# Shaping a minibinder against a CGNR zinc finger protein

The target is a zinc finger CGNR domain-containing protein from Xanthomonadales, or possibly one domain of it. Its site combines loops, strands and helices, with aromatic side chains set among charged ones.

Target sequence: MDALNLDPGSYGGTYKLVGGRPSLDFINTVSWPETEREHDWLSSAENAKRWFAAVGLPFPRSKEVDLSALHATRRMLASALRPLAHGEQATASAIATIGKAAGHAYQARLIDPQTLTWHWPAPRSATEALSPILLDAAELLTSGTHERLRFCPSCDWLFEDQTRNGQRRWCDMADCGSRDKSRRYYQRSKH

Starting binder, 64 residues: MPRLTKEQLTPKERDAFRGVAEEMVDDGADREDAFEYGRRNIPKRFRLALLQLFAEVEAERAAQ

Predicted complex (target, then binder):
């Protein structure tokens, strides 16, 4: 999986789409959550524009997009989905919040009269741009696939294990599975 | 906030962190490596459980 061209600022790492669906990729716009290395990839409007483009979702063209709506929604989704990935229950209020938000998101979808398919209209705000992500989160919760919702023990990113055997343990086997640990251990053993 | 022991992990958490411990032991890491890995990479609440799982895997591998 290739890293997205997001401005990392002073952070030395990269961002990749490894969640397996947009709602999880959106939660994963914080690297190393709850650690001293924590980094927010949605700290600028330019990164937000690039992220939405990378996941194939429309985003407002305005330079003055309200990033606080993105951050608040990301926190809300993480508060519901991260416990499930850890084998805990989400709170009833977090689940109800997702359900209500998804209801509004369904109202925002339009049928294209030419293709007779659903499409998302061009959003005028960050709140409107979040509708497809909120719908995806509700689909995750309600489709039974939450059983395959996992967390990466190396970086705590969330992913849906889409393997036939349900045996995926890492968000990215090339980066989080073994390579970084082996390189670190090899360097130490030279001393 | 309280640090979790390996017995306090959910089954999903225990499976995930046991995988980390297994890879470290099988790669020849020692307990100092596991401590530093936890400090750099793992949320604080799981660091004790990771060290406990590391010790458990070490004992299992030594018995083989």
């Amino acid at each position: 999986m290739d890293a997205l061209n997001l401005d990392p600022g002073s952070y030395g790492g990269t961002y990749k789409l490894v969640g397996g669906r947009p709602s999880l990729d959106f939660i994963n716009t914080v690297s190393w959550p709850e650690t001293e290395r924590e980094h927010d990839w949605l700290s600028s409007a330019e990164n937000a524009k690039r992220w939405f483009a990378a996941v194939g979702l429309p985003f407002p063209r305005s330079k003055e997009v309200d990033l606080s709506a993105l951050h608040a929604t990301r926190r809300m989704l993480a508060s519901a989905l991260r416990p499930l990935a850890h084998g805990e229950q989400a709170t009833a209020s977090a689940i109800a919040t997702i359900g209500k938000a998804a209801g509004h998101a369904y109202q925002a979808r339009l049928i294209d009269p030419q293709t007779l398919t659903w499409h998302w209209p061009a959003p005028r705000s960050a709140t409107e741009a979040l509708s497809p992500i909120l719908l995806d989160a509700a689909e995750l919760l309600t489709s039974g696939t939450h059983e395959r919702l996992r967390f990466c023990p190396s970086c705590d990113w969330l992913f849906e294990d889409q393997t036939r055997n349900g045996q995926r343990r890492w968000c990215d086997m090339a980066d989080c599975g073994s390579r970084d640990k082996s390189r670190r251990y090899y360097q130490r053993s030279k001393h | 906030m309280p640090r979790l022991t390996k017995e306090q992990l959910t089954p999903k958490e225990r499976d995930a962190f046991r995988g980390v411990a297994e890879e470290m032991v099988d790669d020849g890491a020692d307990r100092e490596d596991a401590f530093e890995y936890g400090r750099r990479n793992i949320p604080k609440r799981f660091r004790l459980a990771l060290l406990q799982l590391f010790a458990e895997v070490e004992a299992e591998r030594a018995a083989q």

All structures and outcomes here come from computation rather than measurement.

At the start, the binder's first helix lies against target H86, F151, P153 and W170 and forms salt bridges with target R169. Its second helix reaches target W32 and R37, and its third meets target E34 and H86. Each variant is made from the best design so far and compared with it.

## 1. E23V

What happens when E23V puts valine in the binder's first helix?

The calculation favors it. Binder E23 rests against target W170, whereas valine only grazes target W170, R179 and S182. The binder shifts, bringing its M24 and A29 against target Y186, so the benefit may come from the new pose more than from valine's own contacts. E23V is carried forward.

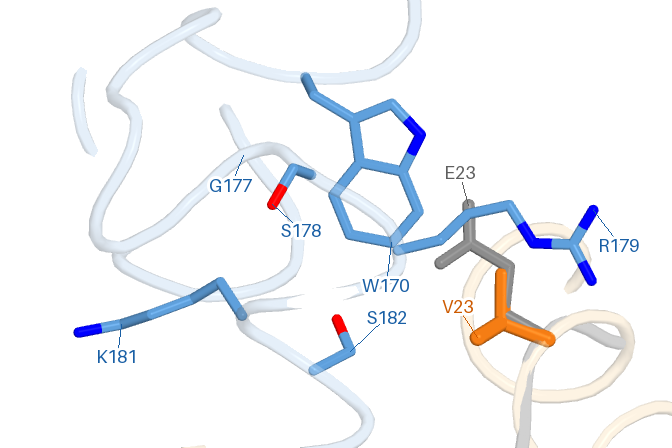
E23V near target W170, R179 and S182, with the old side chain gray, the new one orange and target residues blue. The close-ups each come from a single predicted structure, whose polar contacts are dashed; some don't hold up in repeat predictions, and the text doesn't count them.

## 2. E22R and E36H

How does the binder fare with E22R in its first helix and E36H in its second?

The pair is disfavored and dropped. Binder E22 forms a salt bridge with target R169, which the positively charged arginine cannot replace. Binder position 36 has no lasting contact in either form. Elsewhere, binder D27 and D33 lose contacts with target R183 and K190, respectively. The charge reversal is the likelier cause, though it is not tested alone.

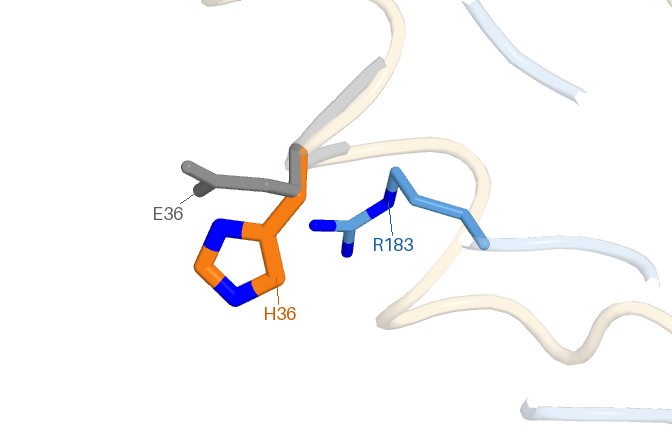
E36H near target R183, with the old binder laid onto the new pose.

## 3. M24L

Does M24L, exchanging one nonpolar side chain for another in the first helix, matter?

The calculation is essentially indifferent. Methionine and leucine both lie against target Y186, which suggests that either can supply this nonpolar contact. Binder M24 stays.

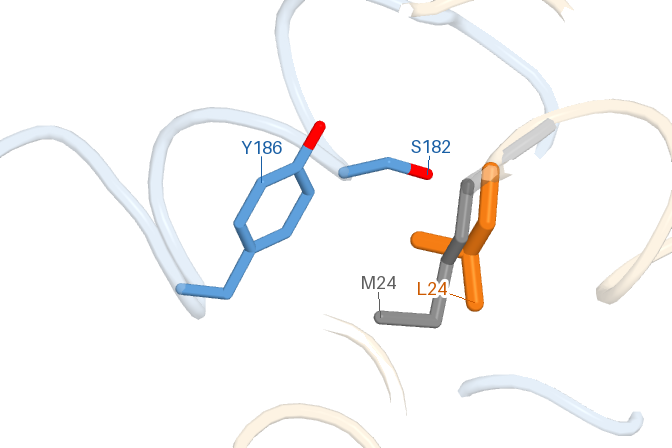
M24L beside target S182 and Y186.

## 4. R40K

What does R40K do in the binder's second helix?

It leaves the result about level. Arginine only brushes target R37, and lysine is similarly peripheral to target R37, Y185 and Q187. Binder K12 gains a hydrogen bond to the backbone of target H146, while binder N41 loses its bond to target R37, changes that may offset each other. The substitution is not kept.

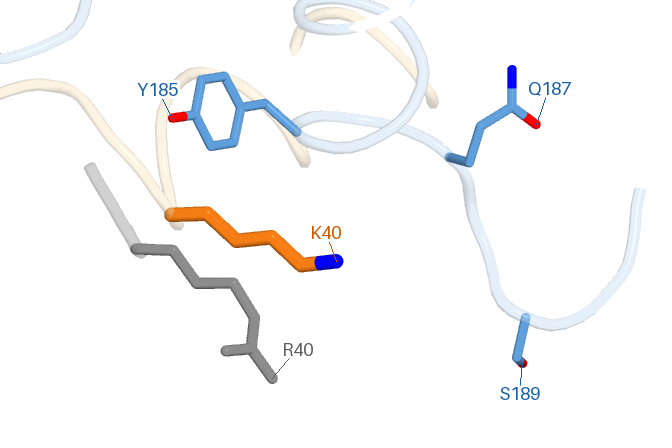
R40K near target Y185, Q187 and S189.

## 5. E13Q

What follows when E13Q turns an acid in the first helix into an amide?

This variant is favored. Binder E13 hydrogen-bonds to target H86 and sits against target H86 and F151, but its negative charge lies near target E88. Glutamine preserves those contacts and also hydrogen-bonds to E88. Being similar in shape but neutral, it plausibly turns a repulsion into an attraction. E13Q joins E23V in the best design so far.

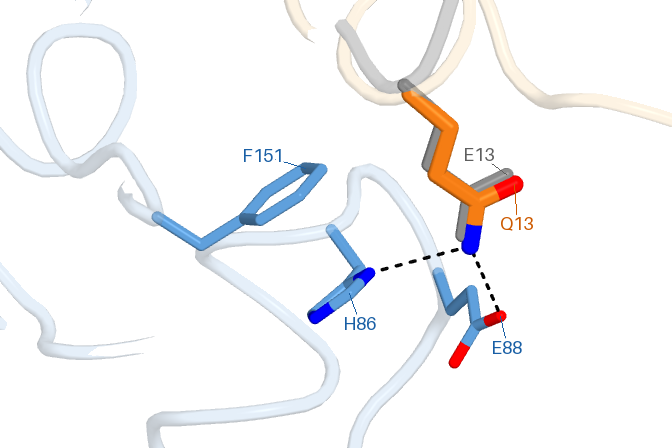
E13Q among target H86, E88 and F151.

## 6. A16R

How does the calculation respond to A16R in the first helix?

It strongly disfavors the change. Binder A16 fits against target F151 and P153. Arginine reaches target R150, F151 and the backbone of R168, placing its positive charge beside that of R150. Binder K12 loses its bond to the target L149 backbone, and binder Y37 and N41 lose packing against target Y186 and Y185, respectively. Both bulk and charge may be responsible, and alanine remains.

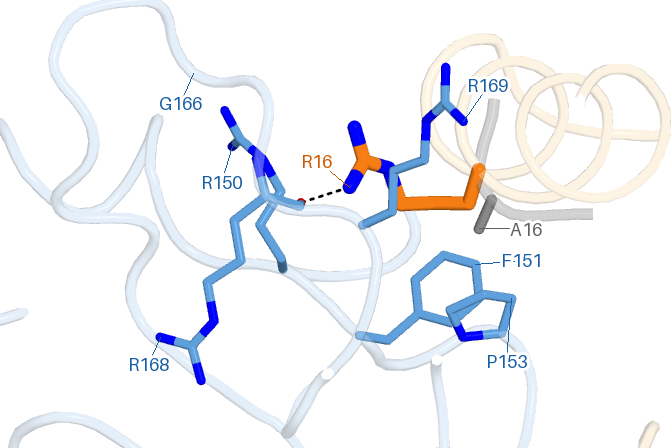
A16R with target R150, F151, P153 and R168.

## 7. R40K

With binder Q13 now present, what is the effect of R40K?

Again the calculation has no clear preference. Binder R40 here makes a backbone hydrogen bond with target R37, while lysine merely skims target R37, Y185 and Q187. That bond apparently contributes little. R40 is retained.

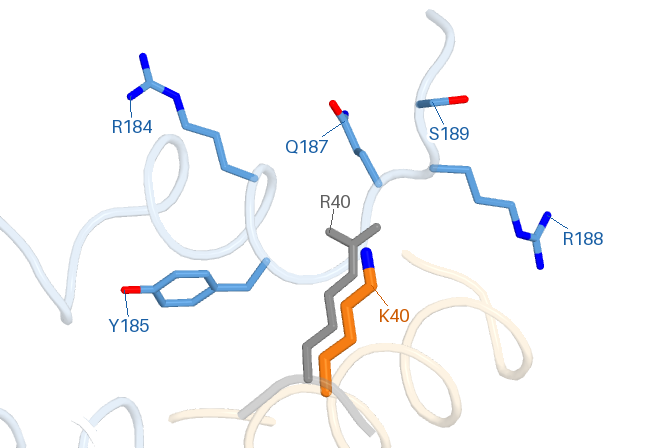
R40K alongside target Y185, Q187 and R188.

## 8. Q13Y

What if Q13Y places an aromatic ring in the first helix?

The variant is heavily disfavored. Binder Q13 hydrogen-bonds to target H86 and E88, but with tyrosine the binder cannot be placed reliably, so there are no new contacts to interpret. The ring may be too large for a spot that accommodates glutamate and glutamine. Q13 stays.

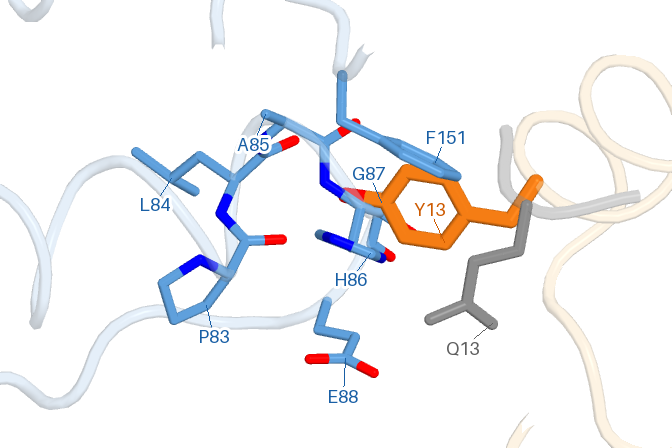
Q13Y near target H86, E88 and F151, with the variant laid onto the earlier design's pose.

## 9. D27W

How does D27W, farther along the first helix, turn out?

The calculation disfavors it. Binder D27 forms a salt bridge with target R183 and a hydrogen bond with target Y186. Tryptophan instead leans on target R179 and R183. Binder Y37 and N41 also lose packing, although binder E36 gains a backbone hydrogen bond with target Y185. The larger surface seems a poor exchange for aspartate's polar interactions, and D27 is kept.

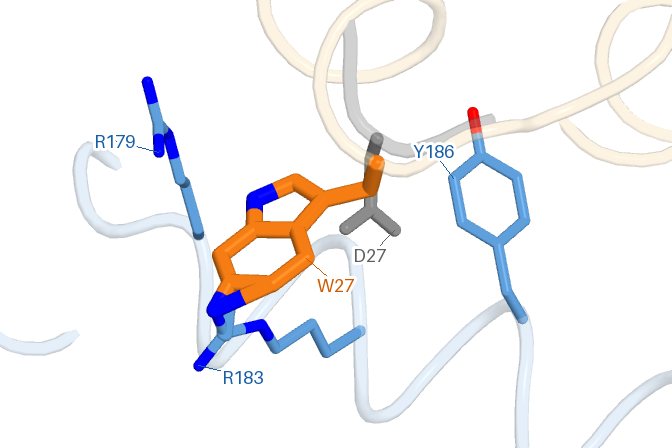
D27W beside target R179, R183 and Y186.

## 10. A16G and F17Y

What comes of changing neighbors in the first helix with A16G and F17Y?

Together they are favored. Binder A16 and F17 both contact target F151 and P153. Tyrosine maintains that packing, while glycine only just reaches P153, and binder V20 now settles against target W170. Removing a methyl group may let the helix seat differently, but the effects of the two substitutions cannot be separated. Both are carried forward.

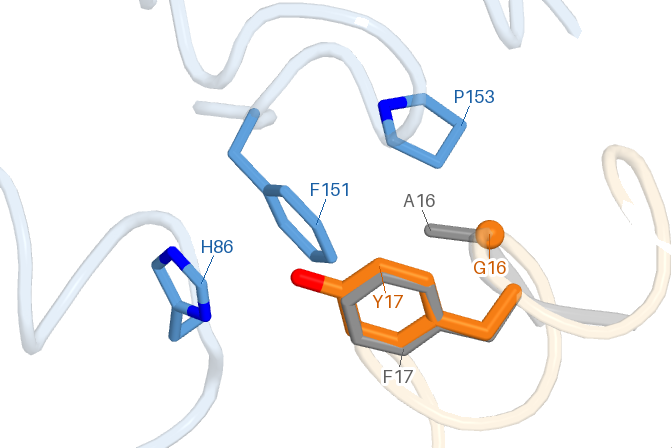
A16G and F17Y with target H86, F151 and P153.

## 11. D27Y and D33G

What is the result of pairing D27Y in the first helix with D33G in the second?

The combination is strongly disfavored. Tyrosine lies against target R179 and R183 and bonds to the backbone of target R179 and D180, replacing aspartate's polar links to target R183 and Y186. Glycine gives up the salt bridge to target K190 and most contact with Y186, which binder M24 also leaves. Losing acids that face this basic target helix is a plausible cause, though each substitution's share is unknown. Neither is kept.

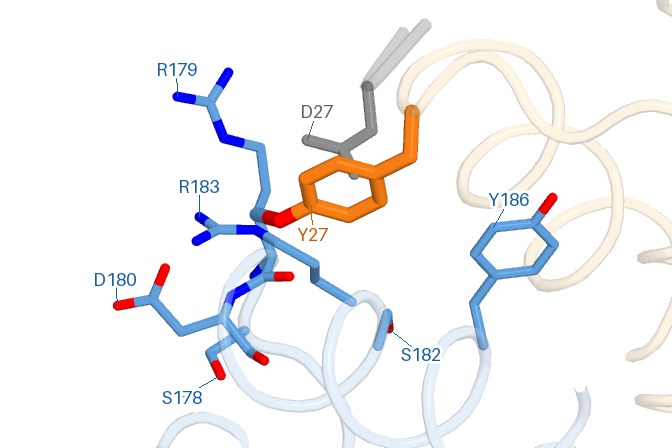
D27Y near target R179, D180, R183 and Y186.

## 12. K12I, D33K and R45M

How do K12I, D33K and R45M, one in each binder helix, fare together?

The calculation disfavors them by a wide margin. Binder K12 hydrogen-bonds to the backbone of target L84 and L149, whereas isoleucine offers only packing, against target H86, G87, R150 and F151. Binder K33 still touches target Y186 but cannot pair with target K190, and R45M removes a salt bridge to target E88. Binder D27 also loses its bridge to target R183. The penalty cannot be assigned to any one substitution, and all are discarded.

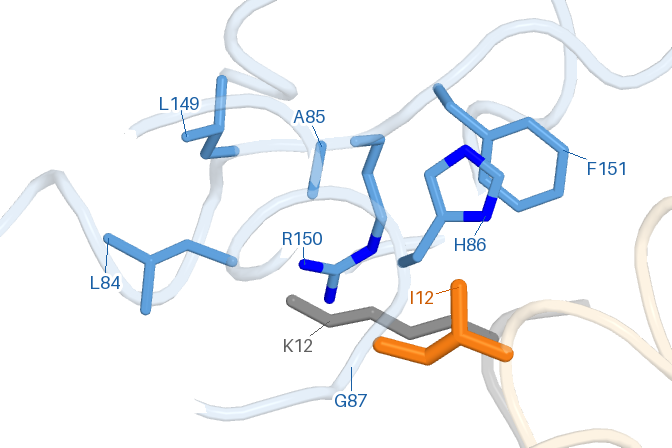
K12I among target L84, H86, L149 and R150.

## 13. M24L

What does M24L do now that the binder carries G16 and Y17?

It makes no appreciable difference. This time leucine has no persistent contact, while methionine lies against target Y186. That packing therefore appears dispensable, though binder M24 stays.

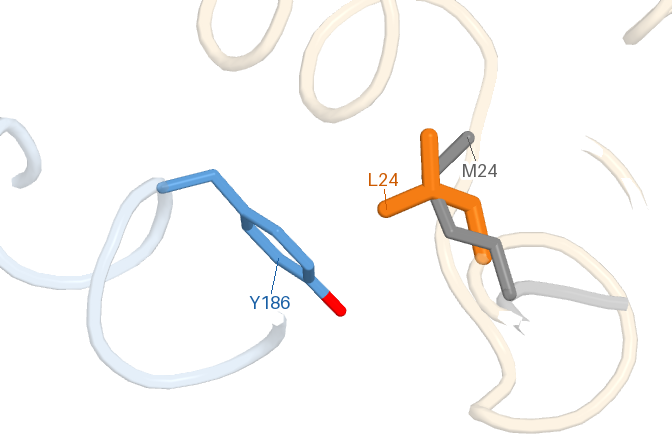
M24L and target Y186.

## 14. M24W and P43Y

What happens with M24W in the first helix and P43Y in the loop after the second?

This variant is sharply disfavored. Tryptophan leaves target Y186 and scarcely reaches target R183. Binder P43 only brushes target E34 and T35, while tyrosine hydrogen-bonds to target D156 and the backbone of target P33. Meanwhile, binder D27, A29 and D33 all lose contacts with Y186. Either large ring might be displacing the binder from that patch, and neither is adopted.

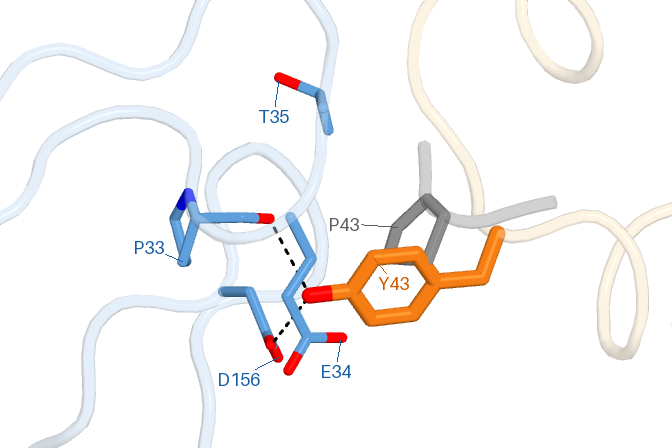
P43Y with target P33, E34, T35 and D156.

## 15. V23E

What if V23E restores the binder's original glutamate?

The outcome is about even. Valine now contacts target W170 and R179, and glutamate keeps only W170. Binder K12, M24 and D27 lose interactions with target L84, Y186 and R183, respectively, and the contacts do not explain why this costs so little. Valine's earlier advantage seems to depend on the surrounding sequence. The best design so far keeps V23.

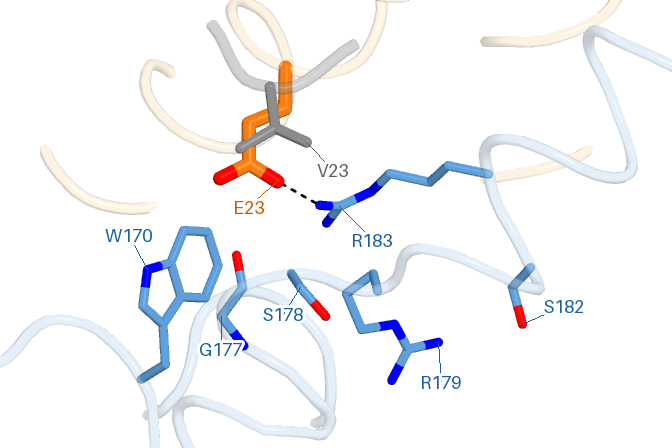
V23E near target W170, R179 and R183.

## 16. K12F

How does K12F, near the start of the first helix, fare?

It is disfavored. Phenylalanine preserves contact with target H86 and G87 and adds target R150, but its ring cannot donate hydrogen bonds to the backbone of target L84 and L149. Binder Y37 also loses its bond to target S154. This suggests that lysine's amino group matters, consistent with the variant containing K12I. Lysine stays.

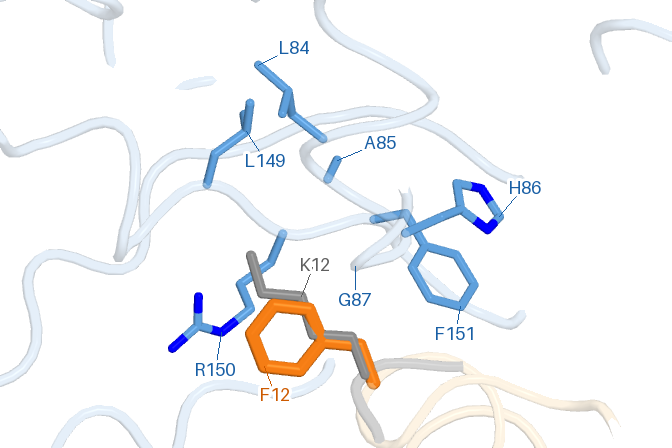
K12F among target L84, H86, G87, L149 and R150.

## 17. R3Q, V23E and Y37L

What results from R3Q in the binder's opening loop, V23E in its first helix and Y37L in its second?

The calculation favors the set. Binder position 3 has no stable contact before or after, and glutamate again keeps target W170 while losing R179. Binder Y37 bonds to target S154 and lies against target Y185 and Y186, whereas leucine meets target R183.

The pose shifts, bringing binder P43 against target E34 and D156 and pairing binder R47 with target E36. Binder K12, E22 and M24 lose their links to target L84, R169 and Y186, respectively. Since V23E alone is neutral, the smaller leucine may be what permits the shift, but no variant isolates it. All three substitutions are kept.

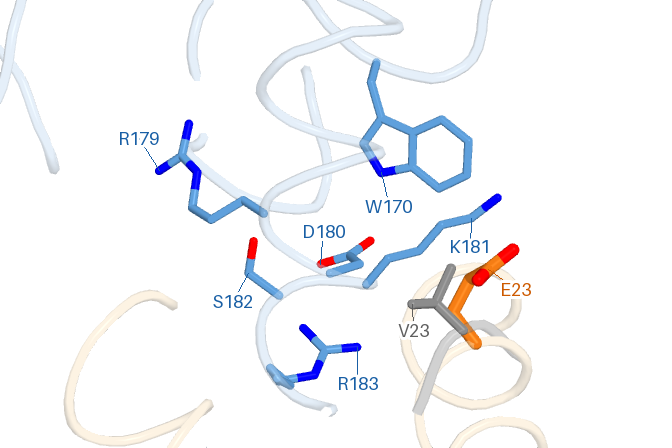
V23E beside target W170, R179 and S182.

## What the predictions favor

Variant 17 is the best design overall. It is strongly favored over the start, and its interface is predicted with confidence. It carries R3Q, E13Q, A16G, F17Y and Y37L, with position 23 back at glutamate.

Final sequence: MPQLTKEQLTPKQRDGYRGVAEEMVDDGADREDAFELGRRNIPKRFRLALLQLFAEVEAERAAQ

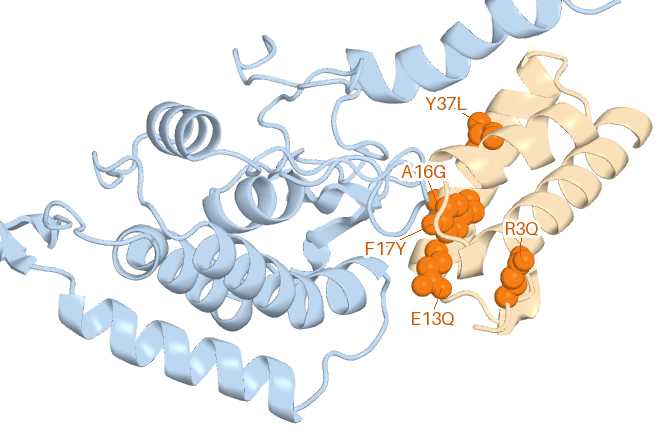
The final complex, with the target pale blue, the binder pale orange and side chains that differ from the start as orange spheres.

The clearest preferences lie in the binder's first helix. The predictions favor lysine at position 12, donating a hydrogen bond to the target L149 backbone, and a neutral amide at 13, bonding to target H86 and E88. Near target F151 and P153, they favor a very small residue at binder position 16 together with an aromatic one at 17. Binder D15, V20 and E23 extend this face to target R169, P153 and W170, respectively.

Beyond that helix, binder D30 and D33 pair with target K190, and binder R45 and R47 with target E88 and E36, respectively. Binder L37 meets target R183, binder N41 meets target W32 and R37, and binder P43 meets target E34 and D156. These contacts suggest complementary charges and moderately sized side chains, although none is tested alone.

The calculation tolerates leucine at binder position 24, lysine at 40 and, in the later background, either valine or glutamate at 23. It disfavors phenylalanine at 12, tyrosine at 13, arginine at 16 and tryptophan at 27, as well as combinations that remove the acid at 22 or 33 or put large rings at 24 and 43. For predicted binding to this target, the main thing to avoid is trading a well-matched polar contact for bulk.